Interviewer: The target is a DUF3846 domain-containing protein: MRGLFQRGGKAGRPAAGEGAPRMKAIVIDPGTEPVVKTVPETLQALGATCGGALTLLRFPLDAAGLLYMEGAHSRGLEQNRQFRGQWYYGRLLIVGVAPYGVRFRSLTPEQIAMYTAKWREAVVPYEKVRWPG

The starting design is a 69-residue minibinder: EIVVIDFTADDGNAYAEFRFRAGGDADDDDDDDDDFFYIIIFFPPDASEEDRRRRIERTLRLARRLRRQ

The two are predicted to dock like this:
Amino acid sequence: MRGLFQRGGKAGRPAAGEGAPRMKAIVIDPGTEPVVKTVPETLQALGATCGGALTLLRFPLDAAGLLYMEGAHSRGLEQNRQFRGQWYYGRLLIVGVAPYGVRFRSLTPEQIAMYTAKWREAVVPYEKVRWPG
Amino acid sequence: EIVVIDFTADDGNAYAEFRFRAGGDADDDDDDDDDFFYIIIFFPPDASEEDRRRRIERTLRLARRLRRQ
Repeated sequence: MRGLFQRGGKAGRPAAGEGAPRMKAIVIDPGTEPVVKTVPETLQALGATCGGALTLLRFPLDAAGLLYMEGAHSRGLEQNRQFRGQWYYGRLLIVGVAPYGVRFRSLTPEQIAMYTAKWREAVVPYEKVRWPG
Repeated sequence: EIVVIDFTADDGNAYAEFRFRAGGDADDDDDDDDDFFYIIIFFPPDASEEDRRRRIERTLRLARRLRRQ
């Protein structure tokens, strides 16, 4: 038929372009499955998009982390996922994190597959690094 | 314990990083735990000291809950 790019693959009307770099991340809305989306690469821009301050919880032993909105529960947002005994509310994101600094980066395809599977249900399974007895 | 480190990143913004180990039900192993978590807060340039303190306290409470499991 015709070029797929011509048919709406182009979000790129010059990105209202603050020229902010973008990355692939997982977005998890309450009651839904995780979905890969292209989102802004900075904590400040992501917070503006989500309407509130975001905090990063970096996972152990992986270059990825959870972004969650502070105060989501007290704002009345819906319960979303439980991770390590703590409930998180409202929209959540899983992002790649560079080894140094506070820089985000795209999740790798392997990370996407793993986190999409792991965060599919409300209570997120995890394994401790050691088998604690 | 929870270690708190304030710093300014290359982007010129202020941050606080909280480092802690989690998964310390009984230290039946005797070695160091390997579940290190990092929580990172971003402070906008116009954040008041009161807002910074409040956010730090809230984050410490989350870290303590995560340490408990």

Where do they meet?

Designer: The binder's third strand pairs with a target strand, Tyr38 and Ile40 making backbone hydrogen bonds to target Arg58 and Leu56. The binder's helix lies against target Leu57, Tyr68, Glu70 and Gln86. Every structure and binding effect here is computed, not measured. Each round is compared with the template, the best design so far.

Interviewer: Do the binder changes Ala22Trp and Tyr38Met weaken or strengthen predicted binding?

Designer: They weaken it. Trp22 reaches target Arg84, Tyr126 and Lys128, where alanine only grazed Arg84, and Met38 keeps the strand pairing. But binder Phe7 loses target Val102, and the added surface apparently doesn't compensate.

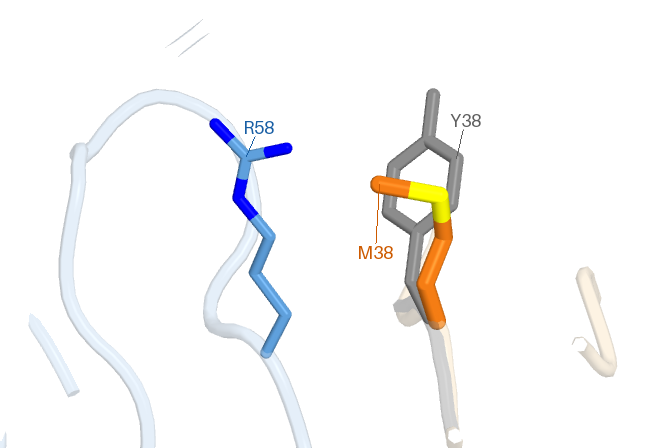
Tyr38Met beside target Arg58, with the old side chain gray, the new one orange and target residues blue. These views use one predicted model apiece and draw its polar contacts as dashes; some don't hold up in repeat predictions, and the text doesn't count them.

Interviewer: Rate Phe37Lys with Ile39Val: helps, hurts, or neutral?

Designer: Hurts badly, the predictions say, leaving no reliable pose. Phe37 covered target Leu57, Pro60, Phe83 and Arg84, and Ile39 rested on Leu57. Lysine probably suits that largely greasy patch poorly, and valine offers less to pack.

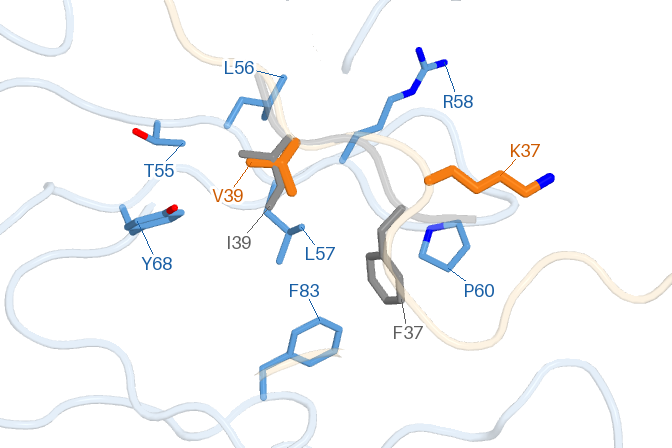
Phe37Lys and Ile39Val laid onto the template's pose, near target Leu57, Pro60 and Phe83.

Interviewer: Can you tell me whether Phe7Leu, Asp28Glu and Arg65Lys improve or worsen predicted binding?

Designer: They worsen it. Leu7 loses phenylalanine's contact with target Val102, and Lys65 only brushes target Gln86, which arginine hydrogen-bonded. Either loss could matter. Position 28 has no steady contact either way.

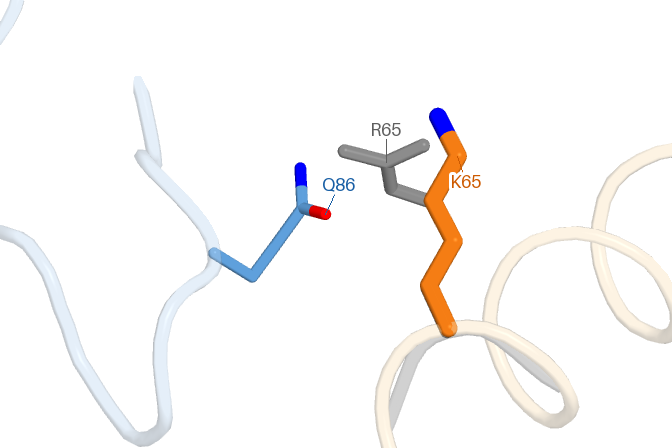
Arg65Lys beside target Gln86.

Interviewer: Do Tyr38Arg, Ile39Arg and Phe42Trp weaken or strengthen modelled binding?

Designer: They weaken it severely, and no trustworthy pose remains. The originals packed against target Arg58, Leu57, and Leu43 with Gln44, respectively. Placing positive charges beside an arginine and a leucine is a likely problem, though tryptophan's bulk may contribute.

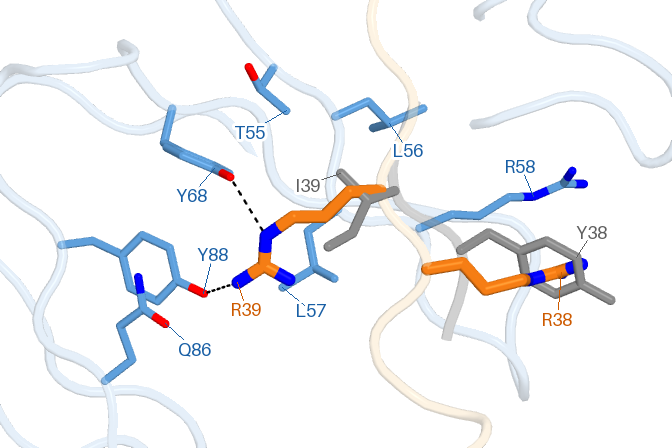
Ile39Arg and Tyr38Arg near target Leu57 and Arg58.

Interviewer: How would you rate Asp29Glu with Arg58Gln?

Designer: Neutral in the predictions. Position 29 makes no lasting contact, and binder residue 58 merely trades a glancing touch on target Gly71 for one on Glu70. The template stays.

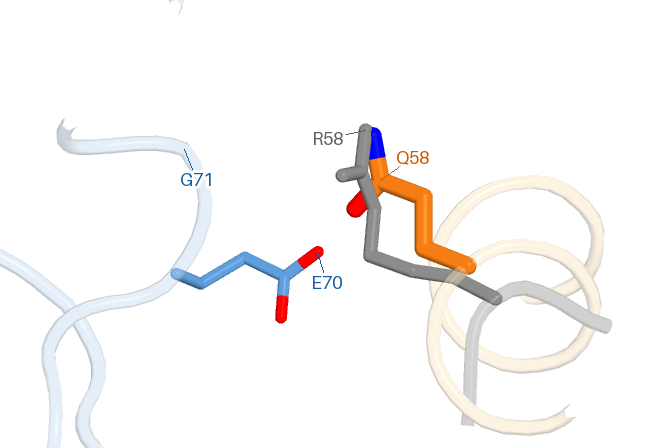
Arg58Gln near target Glu70 and Gly71.

Interviewer: Do Ala26Pro and Asp35Leu improve or worsen expected binding?

Designer: They improve it, and both enter the template. Position 35 gives up a salt bridge with target Arg84 and packs against target Pro60 and Leu61. Burying nonpolar surface may be worth more than an exposed charge pair. Pro26 has no steady contact but could stiffen its loop.

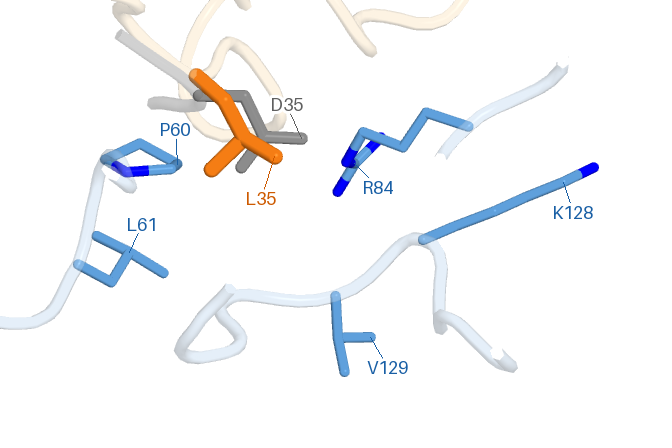
Asp35Leu near target Pro60, Leu61 and Arg84.

Interviewer: Do Gly24Pro and Ile41Val weaken or strengthen predicted binding?

Designer: They strengthen it, so both carry forward. The contacts don't explain why: position 24 stays off the target, and Val41 touches target Thr55 less than isoleucine did. Proline may restrain a floppy loop.

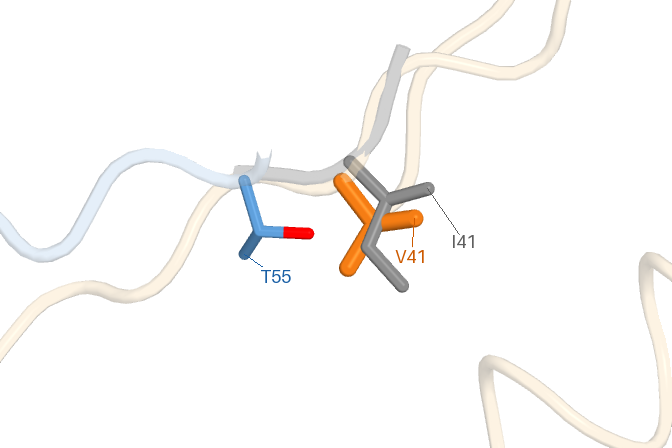
Ile41Val beside target Thr55.

Interviewer: Rate Asp32Gly with Ile40Asp.

Designer: They hurt predicted binding greatly, and the binder has no dependable placement. Asp32 had no steady contact, whereas Ile40 paired with target Leu56 and packed against it, Arg58 and Val102. Aspartate is costly to bury and forms strands poorly, making it the likelier cause.

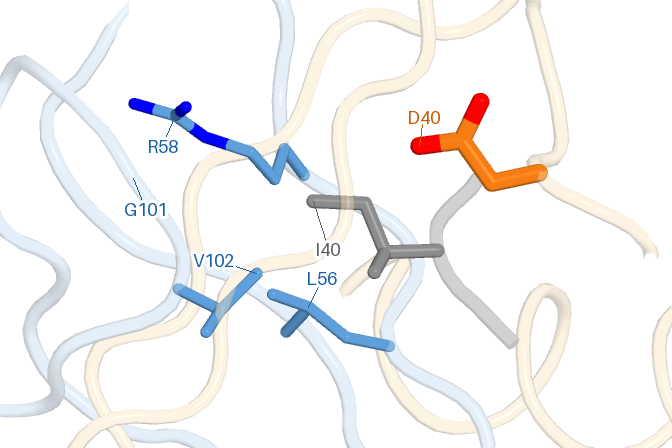
Ile40Asp laid onto the template's pose, near target Leu56, Arg58 and Val102.

Interviewer: Do Asp31Glu, Arg58Tyr and Leu66Lys improve or worsen modelled binding?

Designer: They worsen it sharply, with no convincing pose. In the template, these positions touch target Trp131, Glu70 and Leu57, respectively. A charged lysine against Leu57 looks unfavorable, but the three effects can't be separated.

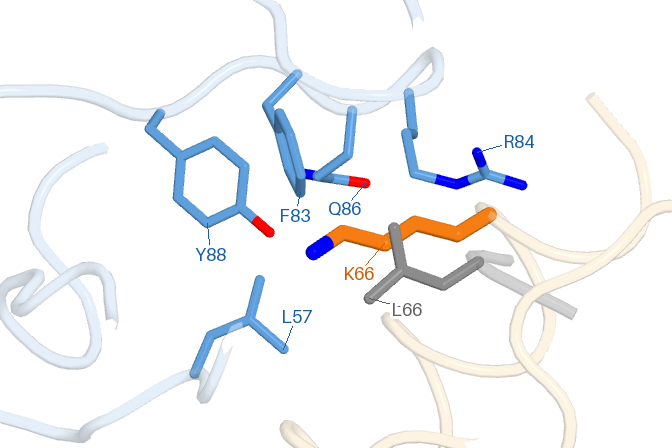
Leu66Lys laid onto the template's pose, near target Leu57, Phe83 and Gln86.

Interviewer: Do Ala9Ser and Phe37Thr weaken or strengthen expected binding?

Designer: They weaken it greatly. Ser9 loses a faint touch on target Val102. Thr37 gives up target Leu57, Pro60 and Arg84, only skimming Arg58. The pose shifts, and binder Leu35 loses its packing too. Threonine is probably too small and polar for this patch.

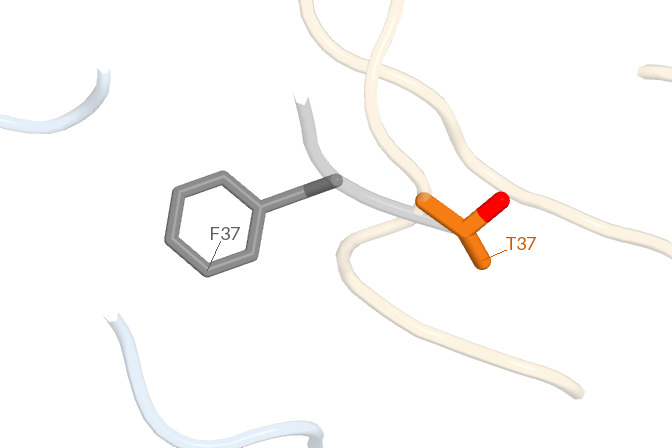
Phe37Thr, with the old binder laid onto the new pose and no target residue close enough to draw.

Interviewer: Arg55Glu with Arg58Ile: helps, hurts, or neutral?

Designer: Hurts heavily in the predictions. Both binder arginines lay against target Glu70, and Arg55 hydrogen-bonded to target Thr55. The binder now docks differently, with Glu55 forming a salt bridge to target Arg58 and Ile58 against target Tyr100. Turning that helix face from positive to negative plausibly drives it off Glu70.

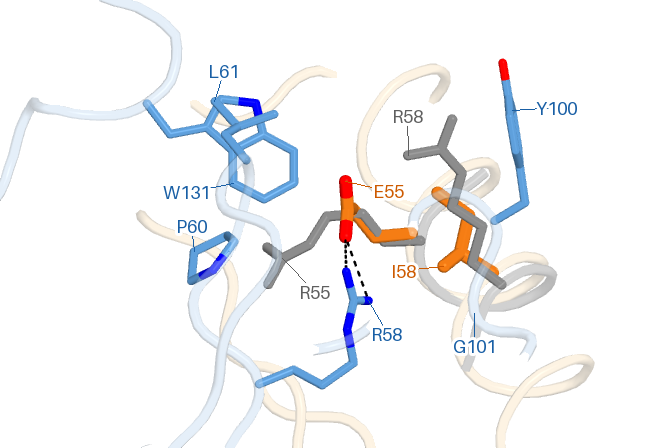
Arg55Glu and Arg58Ile near target Arg58, Tyr100 and Trp131, with the old binder laid onto the new pose.

Interviewer: Can you tell me whether Ala9Phe and Arg65Lys improve or worsen predicted binding?

Designer: They worsen it. Phe9 finds no steady contact, and Lys65 packs against target Gln86 without arginine's hydrogen bond. The pose shifts, taking binder Leu62 off target Tyr68. Both Lys65 variants lose that bond, suggesting it matters, though neither isolates it.

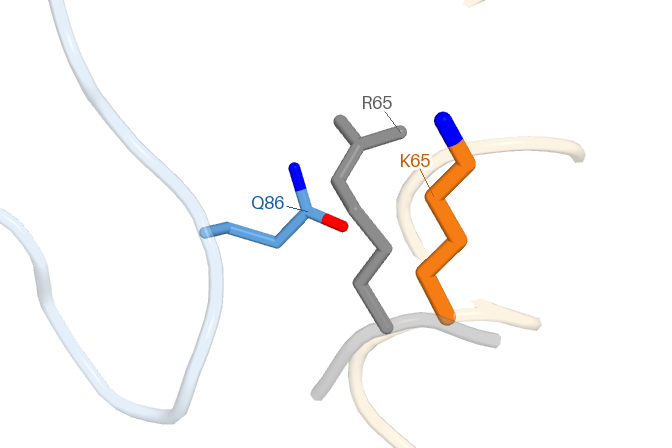
Arg65Lys next to target Gln86.

Interviewer: Do Asp31Ala and Phe42Val weaken or strengthen modelled binding?

Designer: They weaken it. Ala31 loses target Trp131, and Val42 keeps target Leu43 but no longer reaches Gln44. Both side chains shrink, so lost packing is a reasonable explanation.

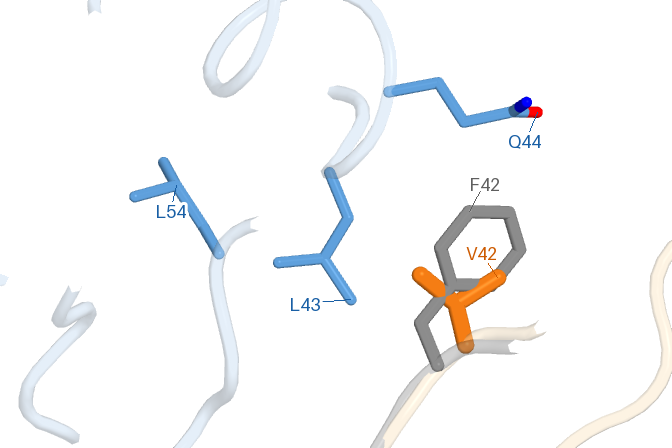
Phe42Val near target Leu43, Gln44 and Leu54.

Interviewer: Rate Phe36Met, Ile39Tyr and Arg58Ser.

Designer: They hurt predicted binding badly, despite new contacts. Tyr39 keeps target Leu57, adds Thr55 and Tyr68, and hydrogen-bonds to Tyr88. Ser58 hydrogen-bonds to target Glu70, while position 36 still just grazes target Pro60. However, the pose shifts and binder Tyr38 stops packing against target Arg58. The larger ring at 39 may push the strand out of place.

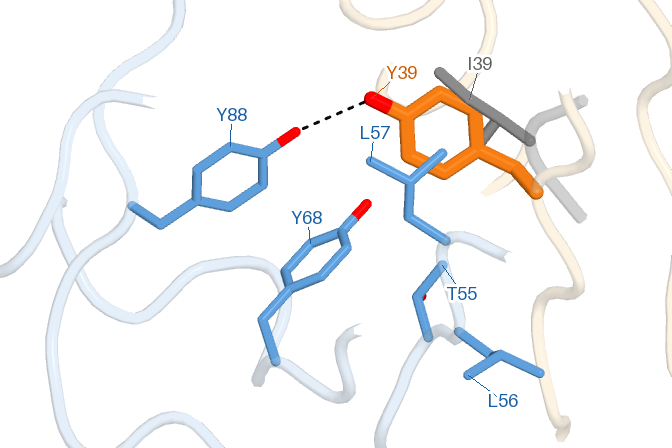
Ile39Tyr among target Thr55, Leu57, Tyr68 and Tyr88.

Interviewer: Do Asp32Ala and Phe36Leu improve or worsen expected binding?

Designer: Neither; it looks neutral, and the template stands. Position 32 stays free and 36 still brushes target Pro60. Binder Phe42 gains packing while binder Leu62 and Leu66 lose some, perhaps cancelling out.

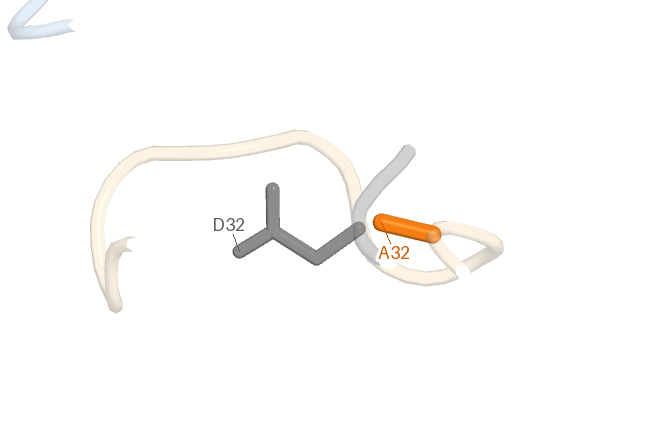
Asp32Ala, with the old binder laid onto the new pose and no target residue within drawing range.

Interviewer: Do Ala22Asp and Arg55Tyr weaken or strengthen predicted binding?

Designer: They weaken it greatly. Asp22 loses a slight touch on target Arg84. Tyr55 packs against target Ala53 and Glu70 but drops the hydrogen bond to Thr55, and the pose shifts. Like glutamate, tyrosine lacks the positive charge that probably suits Glu70.

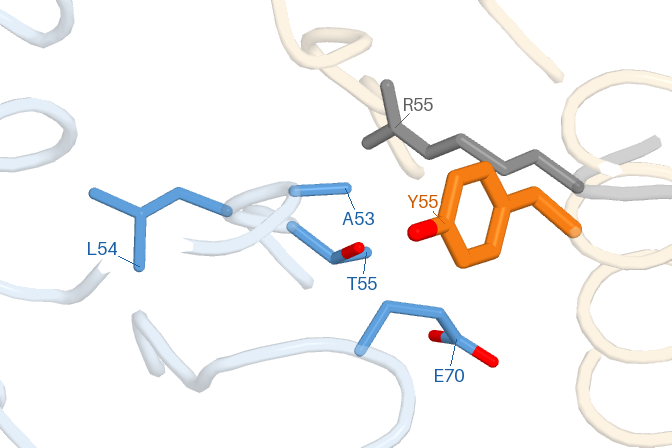
Arg55Tyr near target Ala53, Thr55 and Glu70.

Interviewer: Gly23Pro, Phe37Leu and Leu66Ile: helps, hurts, or neutral?

Designer: Helps, by prediction, and all three join the template. Pro23 makes a backbone hydrogen bond to target Arg84, which glycine scarcely touched. Leu37 keeps only target Pro60 but stays hydrophobic, unlike lysine or threonine. Residue 66 moves from target Leu57 to Gln86, and binder Asp31 gains a salt bridge with target Lys128. The loop's new contacts may outweigh the lost packing.

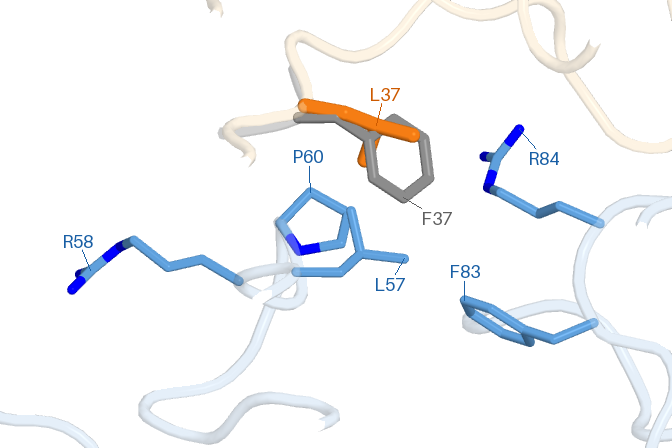
Phe37Leu near target Leu57, Pro60 and Arg84.

Interviewer: Which design comes out best overall?

Designer: That one, with far better predicted binding than the start and a confidently modelled interface. It carries Gly23Pro, Gly24Pro, Ala26Pro, Asp35Leu, Phe37Leu, Ile41Val and Leu66Ile.

Its sequence is: EIVVIDFTADDGNAYAEFRFRAPPDPDDDDDDDDLFLYIIVFFPPDASEEDRRRRIERTLRLARRIRRQ

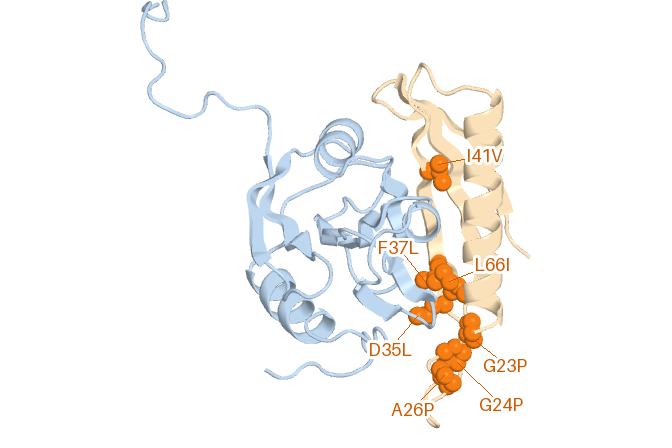
The final complex, with the target pale blue, the binder pale orange and side chains that differ from the start as orange spheres.

Interviewer: What does this target want from a binder?

Designer: The changes came in groups, so individual preferences are inferences. The predictions favor a hydrophobic strand paired through binder Tyr38 and Ile40 with target Arg58 and Leu56. Around that pairing, they favor leucines at binder 35 and 37 against target Pro60, Ile39 on target Leu57, and Phe42 on target Leu43 and Gln44, with binder Phe7 covering target Val102.

On the binder's helix, they favor Arg55 facing target Glu70, Arg65 hydrogen-bonding to target Gln86, and nonpolar residues at 62 and 66 packing nearby. In the loop, they favor prolines at 23, 24 and 26, with Asp31 near target Lys128.

They disfavor charged or small polar residues at binder 37, 39 and 40, lysine at 65 or 66, resizing 39 or 42, and replacing Arg55. Extra contacts offer little predicted benefit when the binder slips out of its pose to make them.